Nanobody variants against a YkgJ family cysteine cluster protein

The surface that this nanobody covers is made of several helices and the loops beside them, and it mixes aliphatic and aromatic side chains with charged ones. It belongs to the target, a bacterial YkgJ family cysteine cluster protein. All structures and outcomes described here are computed predictions, and none has been measured.

Target sequence, possibly a single domain of the protein: MNTFPCTVCGACCKSINGIKELQNFNKNGICVHLKEDNTCAIYDTRPMICKIDEIYQKYFSQYYKKNDFYNENIKICNELQKKFKLNKKFRIKLIKEI

Starting nanobody sequence: ELQLVESGGGLVQAGGSLTVSCAASGRTIDDYTMGWSRQAPGKERELVAGINYVGSTHYADSVKGRFTISRDNAKNTLYLQMNSLKPEDTAMYYCAASGLFFGAGVFEGFYDYWGQGTQVTVSG

The predicted pose of the binder on its target:
Amino acid sequence: MNTFPCTVCGACCKSINGIKELQNFNKNGICVHLKEDNTCAIYDTRPMICKIDEIYQKYFSQYYKKNDFYNENIKICNELQKKFKLNKKFRIKLIKEI
Amino acid sequence: ELQLVESGGGLVQAGGSLTVSCAASGRTIDDYTMGWSRQAPGKERELVAGINYVGSTHYADSVKGRFTISRDNAKNTLYLQMNSLKPEDTAMYYCAASGLFFGAGVFEGFYDYWGQGTQVTVSG
């Protein structure tokens, strides 16, 4: 799979308290650029740390196969969604690998 | 701001066991990827174990099968159980954390928050 299968649930943008690179965007754990429709007001100019595919290539490609990395992040997204009691429609299926 | 304090280090005989702890304050560790790093005299610091937000773990090959990382979110504490200790495990052990929850924290540069360390000395 070539891109992360994000469902635009907004949960990760509500969990930025500990992300040093996003400290200037952090209001009580919630990114100030998160819109009511769960999209990012600065999507095209996001910090690199918000771009999971760039993060994979720069930091994780030597430690994980891409789909294994995606599956770890899918698990995290789904747990964040449960924490925020989001509709099950946002859940992401794990990627099966041969 | 998240602060980390390690404890439980000491002198232990080769083949023995020891648990080191990391007490967190200022924030809960619930939303952090946590890890243990160590630095032996004259060597670069190396990540030995990581545990992410959902409990997936990573271990350095040198400690795999002997060390177990765990977290207790209710006590806001990270643990490293070290079994079958060897003299080459002698090092200062550091607790580390990141608000980034990608993977299991498999490299040193991933972590932004560090404790002051606890010394583990393994005599042969």
């Amino acid at each position: 799979m070539n891109t992360f299968p994000c469902t635009v649930c907004g949960a990760c943008c509500k969990s930025i308290n500990g992300i040093k690179e996003l400290q200037n965007f952090n209001k009580n754990g919630i990114c100030v650029h998160l819109k009511e429709d769960n999209t990012c007001a600065i999507y095209d100019t996001r910090p690199m740390i918000c771009k999971i595919d760039e993060i994979y290539q720069k930091y994780f490609s030597q430690y994980y196969k891409k789909n294994d990395f995606y599956n770890e992040n899918i698990k995290i997204c789904n747990e964040l969604q449960k924490k925020f009691k989001l509709n099950k429609k946002f859940r992401i299926k794990l990627i099966k690998e041969i | 701001e998240l602060q980390l304090v390690e404890s439980g280090g000491g002198l232990v005989q080769a083949g023995g066991s020891l648990t080191v702890s990391c007490a967190a304050s200022g924030r809960t560790i619930d939303d952090y990827t946590m890890g243990w790093s160590r630095q032996a005299p004259g060597k670069e610091r190396e990540l030995v174990a990581g545990i992410n937000y959902v409990g997936s773990t990573h271990y350095a090959d040198s400690v795999k099968g002997r060390f177990t990382i765990s977290r207790d979110n209710a006590k806001n504490t990270l643990y490293l159980q070290m079994n079958s200790l060897k003299p080459e495990d002698t090092a200062m052990y550091y607790c580390a954390a990141s608000g980034l929850f990608f993977g299991a924290g498999v490299f040193e540069g991933f972590y932004d928050y560090w404790g002051q360390g606890t010394q583990v000395t393994v005599s042969g």

Residues are numbered sequentially along each chain, without an antibody numbering scheme. The starting design meets the target with all three of its binding loops, CDR1, CDR2 and CDR3. Each round makes one substitution in the binder, working from the best design so far, and is judged against that design.

The first round is Phe107 to Tyr, in CDR3, which is predicted to leave binding about the same. The phenylalanine lies against the target's Tyr59, Phe60 and Tyr63, whereas the tyrosine keeps only Tyr59. Elsewhere, the binder's Asp112 gains a backbone hydrogen bond with target Lys20, and the binder's Tyr113 settles against the same lysine. These gains may offset the lost aromatic packing. The substitution is not carried forward.

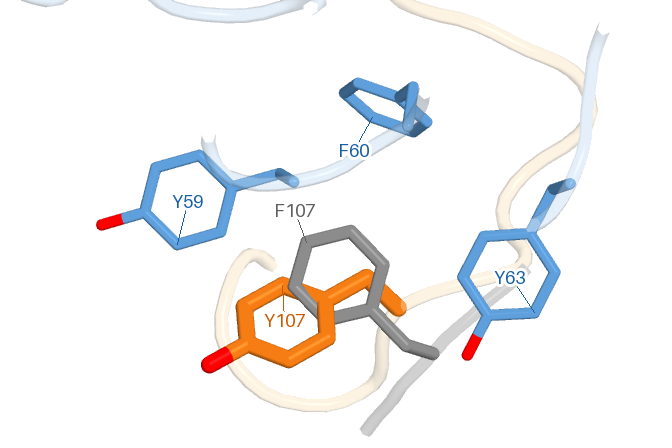
Phe107 to Tyr beside target Tyr59, Phe60 and Tyr63, with the old side chain in gray, the new one in orange and the target's residues in blue. Dashes in these pictures mark polar contacts in a single prediction; the text counts only contacts that most of the models share.

The Gly99 to Asn variant, in CDR3, is predicted to bind the target far more weakly. The glycine forms a backbone-to-backbone hydrogen bond with Gly18 in a target loop, and with asparagine the binder cannot be placed reliably. Such a close approach of two main chains probably leaves little room for a side chain. Gly99 stays.

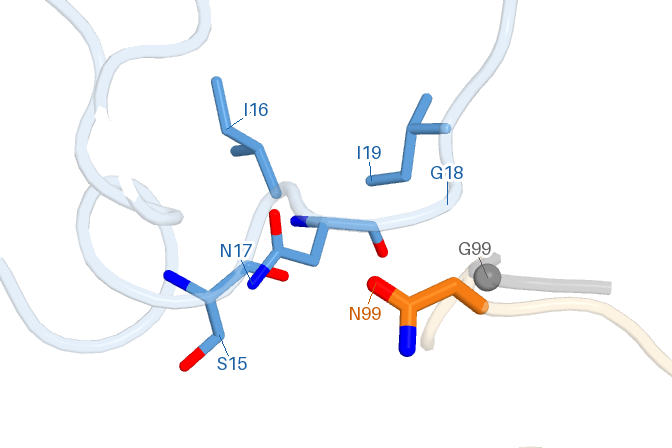
Gly99 to Asn, with the target's Ser15 through Ile19.

Next is Asn52 to Val, in CDR2, which is expected to bind more loosely than the best design so far. The asparagine hydrogen-bonds to Glu72 on a target helix. Valine has no polar group to make that bond, a plausible cause of the loss, although the variant's modelled position is too uncertain to check. Asn52 is retained.

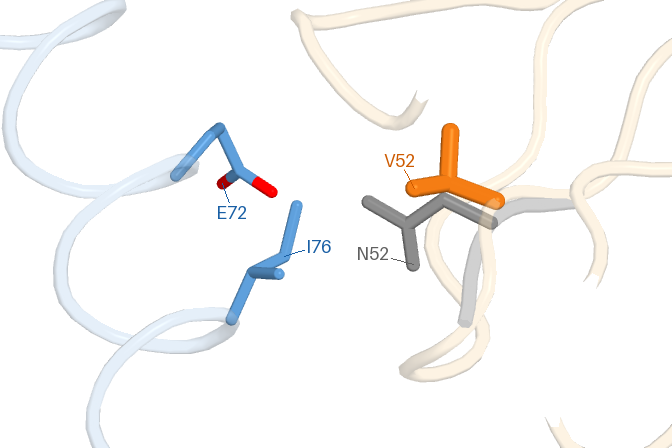
Asn52 to Val, with the target's Glu72 and Ile76.

Under Arg27 to Gln, in CDR1, predicted binding is essentially unaffected. The arginine rests against Asn17 in a target loop, while the shorter glutamine finds no consistent partner. That contact therefore seems to contribute little. The design keeps Arg27.

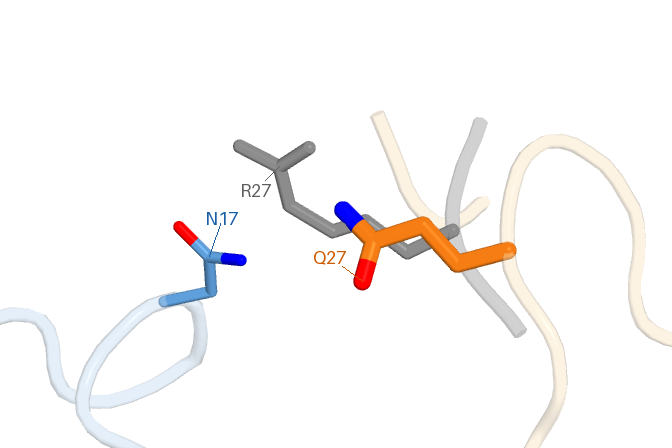
Arg27 to Gln, with the target's Asn17.

If the binder acquires Gly99 to Phe, the complex is predicted to be less stable. Where glycine bonds to the backbone of target Gly18, the phenylalanine variant gives no dependable bound structure. A polar amide and a hydrophobic ring both do worse here, which suggests a need for glycine's small size or its backbone flexibility. The substitution is dropped.

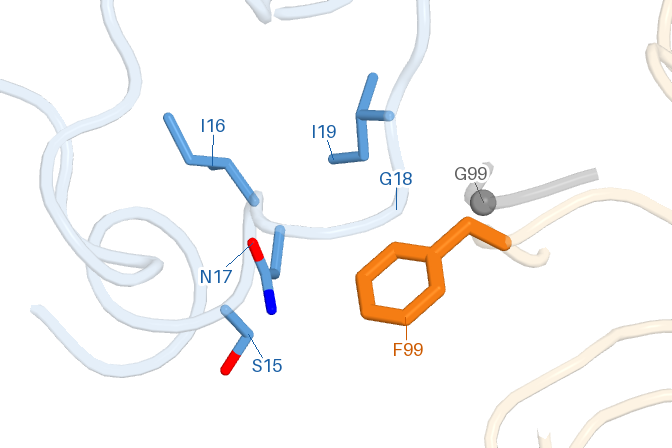
Gly99 to Phe, with the target's Ser15 through Ile19.

For Val54 to Ile, in CDR2, the computed outcome is a binder on par with the best design so far. Both side chains sit against the target's helical Lys75, Ile76 and Glu79, and the binder's Tyr113 picks up a contact with target Lys20. The site appears to accept a slightly larger branched hydrocarbon without rewarding it. Val54 stays.

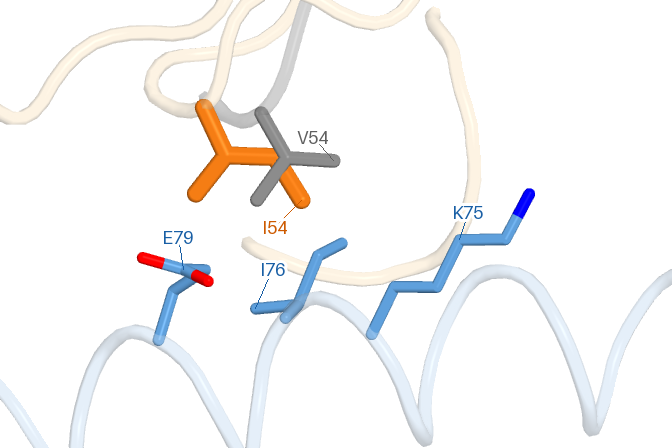
Val54 to Ile, with the target's Lys75, Ile76 and Glu79.

Consider Asp31 to Thr, in CDR1. It is predicted to help binding. The aspartate forms a salt bridge with target Lys83, whereas threonine only grazes that lysine and target Leu80. However, the binder's neighboring Asp30 now takes over the salt bridge. One reading is that a single acidic residue is enough for this lysine, and that removing the other relieves repulsion between adjacent carboxylates. Thr31 is carried forward.

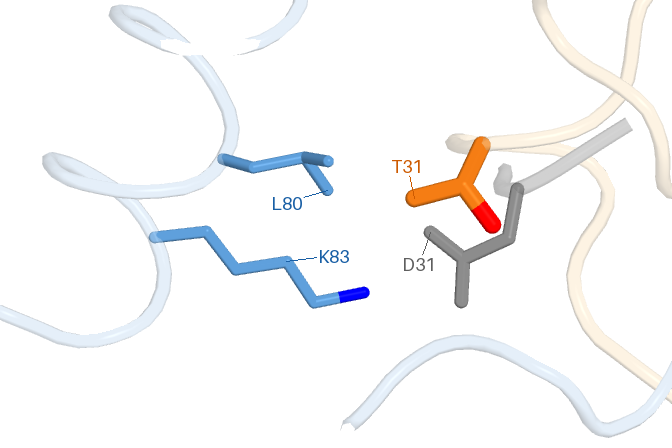
Asp31 to Thr, with the target's Leu80 and Lys83.

All told, the Gly103 to Tyr variant, in CDR3, is predicted to bind the target more strongly. Glycine makes only faint contact with the target's Phe60, Tyr64, Phe69, Asn73 and Ile76. Tyrosine packs against target Ile55, Phe60 and Phe69 and hydrogen-bonds to the backbone of target Ile49. It seems to fill a hydrophobic space that glycine leaves empty, while finding a polar partner there.

The surrounding interface adjusts. The binder's Phe101 gains contact with target Ser15, and its Ala104 with target Tyr64. The binder also loses the hydrogen bonds from Asn52 to target Glu72 and from Gly99 to target Gly18, along with the contact between its Phe102 and target Ile55. The gains apparently outweigh these losses, and Tyr103 joins Thr31 in the best design so far.

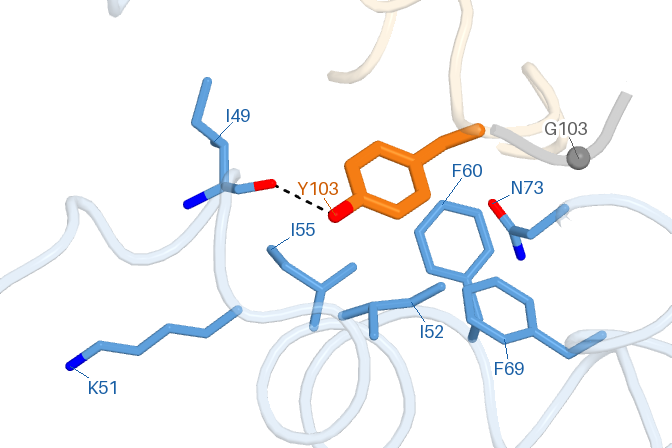
Gly103 to Tyr, with target residues including Ile49, Ile55, Phe60 and Phe69.

Next is Val54 to Phe, which is expected to bind far more loosely than the best design so far. Valine fits against the target's Lys75, Ile76 and Glu79, but with phenylalanine no convincing complex emerges. Since isoleucine is tolerated, the likely problem is the bulk and shape of a rigid ring so near the helix. The valine is retained.

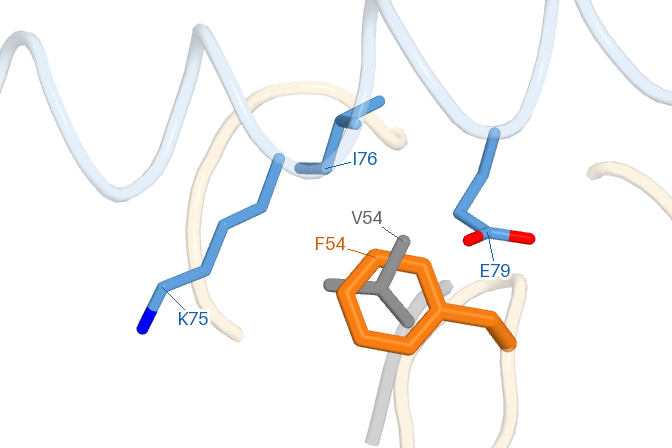
Val54 to Phe, with the target's Lys75, Ile76 and Glu79.

Under Asn52 to Asp, predicted binding is far worse. In the best design so far, the asparagine only brushes the target's Glu72 and Ile76, yet replacing it leaves the binder's placement uncertain. Aspartate has nearly the same shape but brings a negative charge close to the glutamate. Together with the valine result, this suggests that the position needs a neutral hydrogen-bond donor. Asn52 stays.

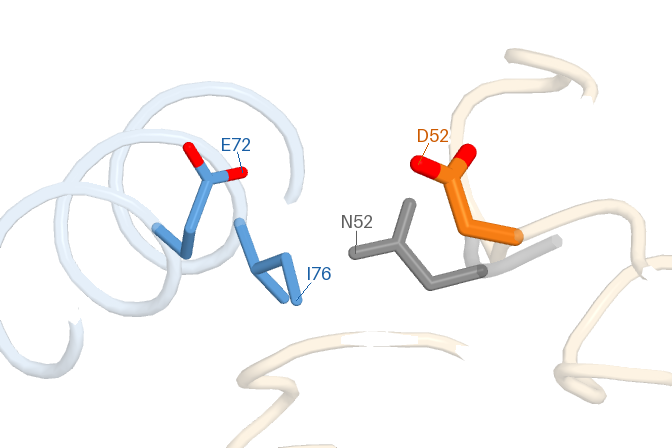
Asn52 to Asp, with the target's Glu72 and Ile76.

If the binder acquires Ala104 to Val, in CDR3, the complex is predicted to be less stable. Alanine sits against target Tyr64, while valine makes only glancing contact with it and with target Phe60. The larger residue thus packs less well, perhaps because its branched side chain shifts the loop away from the surface. The design keeps Ala104.

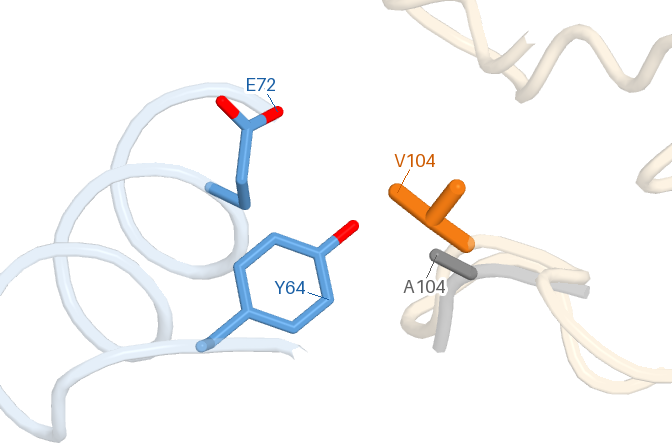
Ala104 to Val, with the target's Tyr64 and Glu72.

For Arg27 to Asn, the computed outcome is about level with the best design so far. The arginine here hydrogen-bonds to the backbone of target Asn17. Asparagine makes no lasting contact, although the bond from the binder's Asn52 to target Glu72 returns. As with glutamine, losing the arginine appears to cost little. The substitution is not adopted.

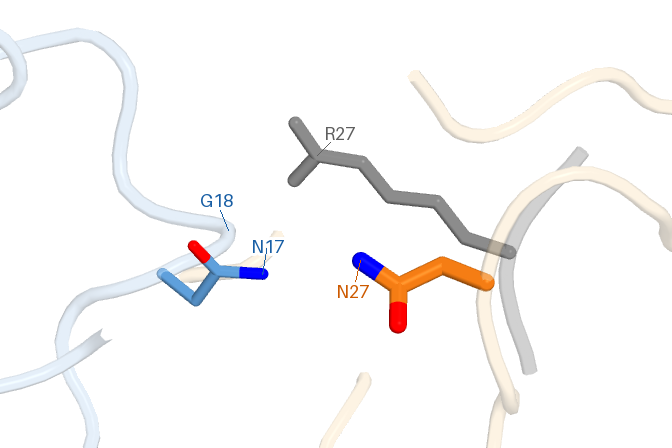
Arg27 to Asn, with the target's Asn17 and Gly18.

Consider Tyr32 to Ser, in CDR1. It is predicted to hurt binding severely. The tyrosine has only slight contact with target Gly18, and the serine variant has no well-defined position on the target. The contacts do not explain so large a loss. The ring may help support the binder's own loops, but that is conjecture. Tyr32 stays.

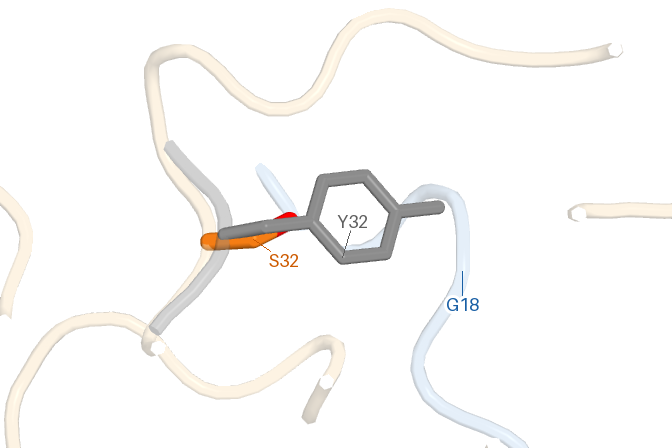
Tyr32 to Ser, with the target's Gly18.

The Phe110 to Val variant, in CDR3, is predicted to bind the target far more weakly. The phenylalanine lies against target Phe60, and with valine the complex can no longer be modelled with confidence. Valine is also hydrophobic, but it probably lacks the reach and broad face needed to replace this contact between rings. Phe110 is retained.

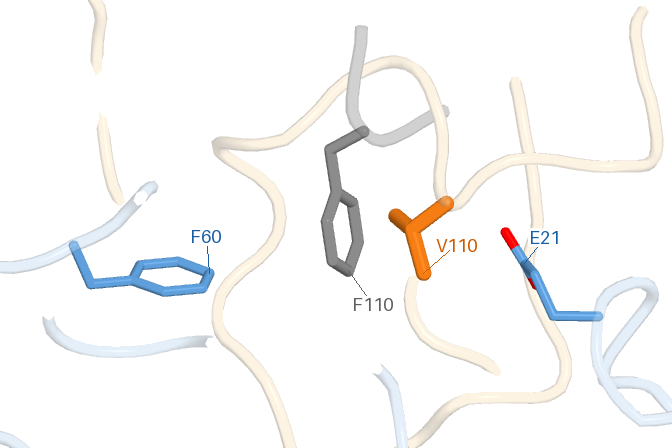
Phe110 to Val, with the target's Glu21 and Phe60.

Next is Val54 to Arg, which is expected to bind far more loosely than the best design so far. Valine's packing against the target's Lys75, Ile76 and Glu79 gives way to an uncertain binding mode. Arginine could in principle pair with the glutamate, but it is long and would also bring a positive charge near the lysine. Compact nonpolar contact seems to matter more, and Val54 stays.

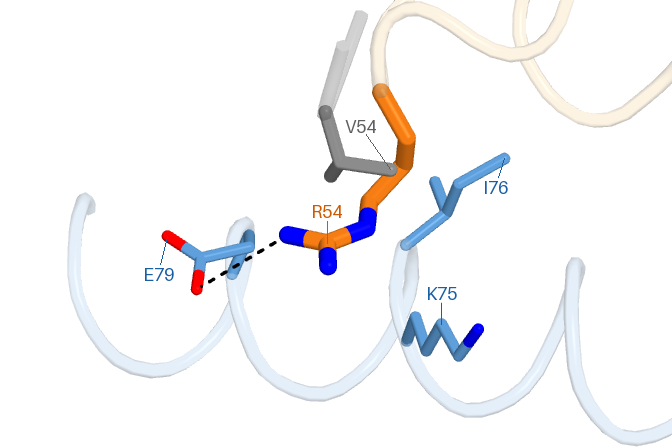
Val54 to Arg, with the target's Lys75, Ile76 and Glu79.

Under Phe107 to Val, predicted binding is better. At this stage the phenylalanine contacts the target's Tyr59 and Phe60, and valine keeps both while adding target Tyr63. Elsewhere, the binder's Arg27 gains packing with target Asn17, its Tyr53 does so with target Ile76, and its Asn52 regains the hydrogen bond to target Glu72. In exchange, the binder's Phe101 loses target Ile76, and its Tyr103 loses target Phe60 and Phe69.

A smaller side chain may let the binder settle more comfortably against this aromatic patch. That would fit the lack of benefit from tyrosine, though tyrosine was tried in the starting design. Val107 is carried forward.

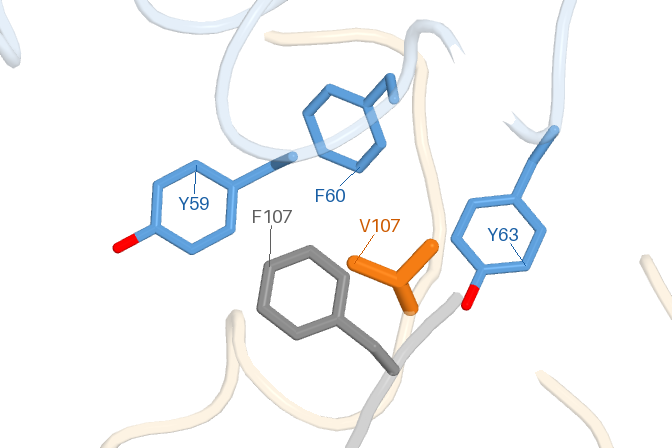
Phe107 to Val, with the target's Tyr59, Phe60 and Tyr63.

If the binder acquires Val54 to Gln, the complex is predicted to be far less stable. Valine still rests on the target's Lys75, Ile76 and Glu79, whereas the glutamine variant cannot be positioned reliably. Glutamine is uncharged, so charge alone cannot account for the losses at this position. The pattern points to a small aliphatic side chain that suits the target's isoleucine and the hydrocarbon stems of its lysine and glutamate. The substitution is dropped.

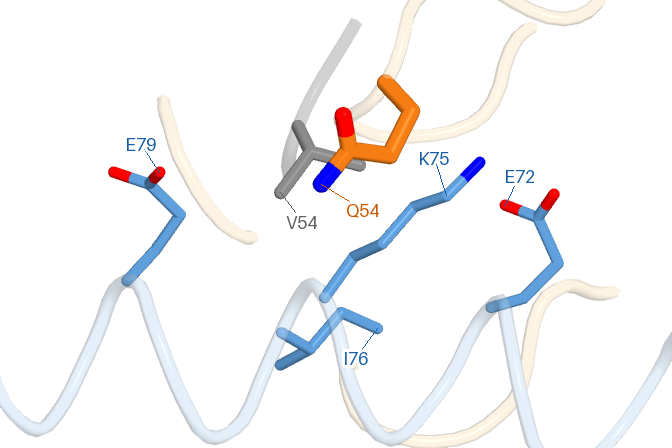
Val54 to Gln, with the target's Glu72, Lys75, Ile76 and Glu79.

The best design of the series combines Asp31 to Thr, Gly103 to Tyr and Phe107 to Val. It ranks far above the starting design in the predictions, and its interface is modelled with confidence.

Final nanobody sequence: ELQLVESGGGLVQAGGSLTVSCAASGRTIDTYTMGWSRQAPGKERELVAGINYVGSTHYADSVKGRFTISRDNAKNTLYLQMNSLKPEDTAMYYCAASGLFFYAGVVEGFYDYWGQGTQVTVSG

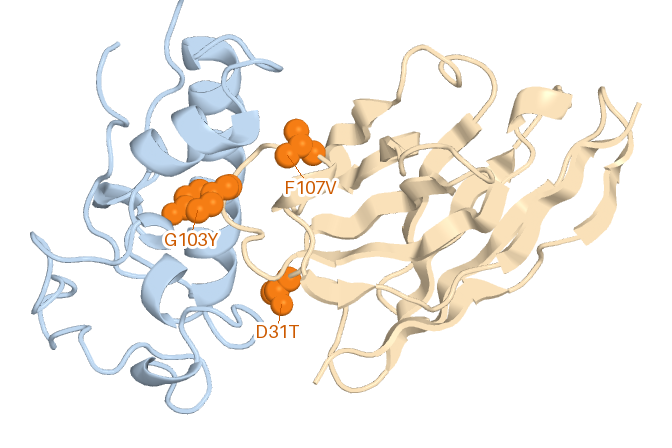
The whole final complex, with the target in pale blue, the binder in pale orange and the side chains that differ from the start as orange spheres.

Against this target, the predictions favor a hydrophobic CDR3 with each side chain sized to its place. Tyrosine at 103 packs against the target's Ile49, Ile52 and Ile55 in the final model and hydrogen-bonds to the Ile49 backbone. Valine is preferred to phenylalanine at 107, facing target Tyr59, Phe60 and Tyr63, while the reverse holds at 110, facing target Ile55, Tyr59 and Phe60. Positions 99 and 104 do best kept small, as glycine and alanine. The binder's Leu100, Phe101 and Phe102 add further packing, although no round tests them.

In CDR2, the predictions favor valine or isoleucine at 54 and a neutral hydrogen-bond donor, asparagine, at 52 opposite target Glu72. The binder's untested Tyr53 and Ser56 contact the same helical stretch. In CDR1, they favor keeping Tyr32 and having threonine rather than aspartate at 31, while position 27 tolerates either amide in place of arginine. The changes to avoid, by these predictions, are an added side chain at 99, a branched one at 104, an acidic or nonpolar one at 52, an aromatic or long polar one at 54, and loss of the ring at 32 or 110.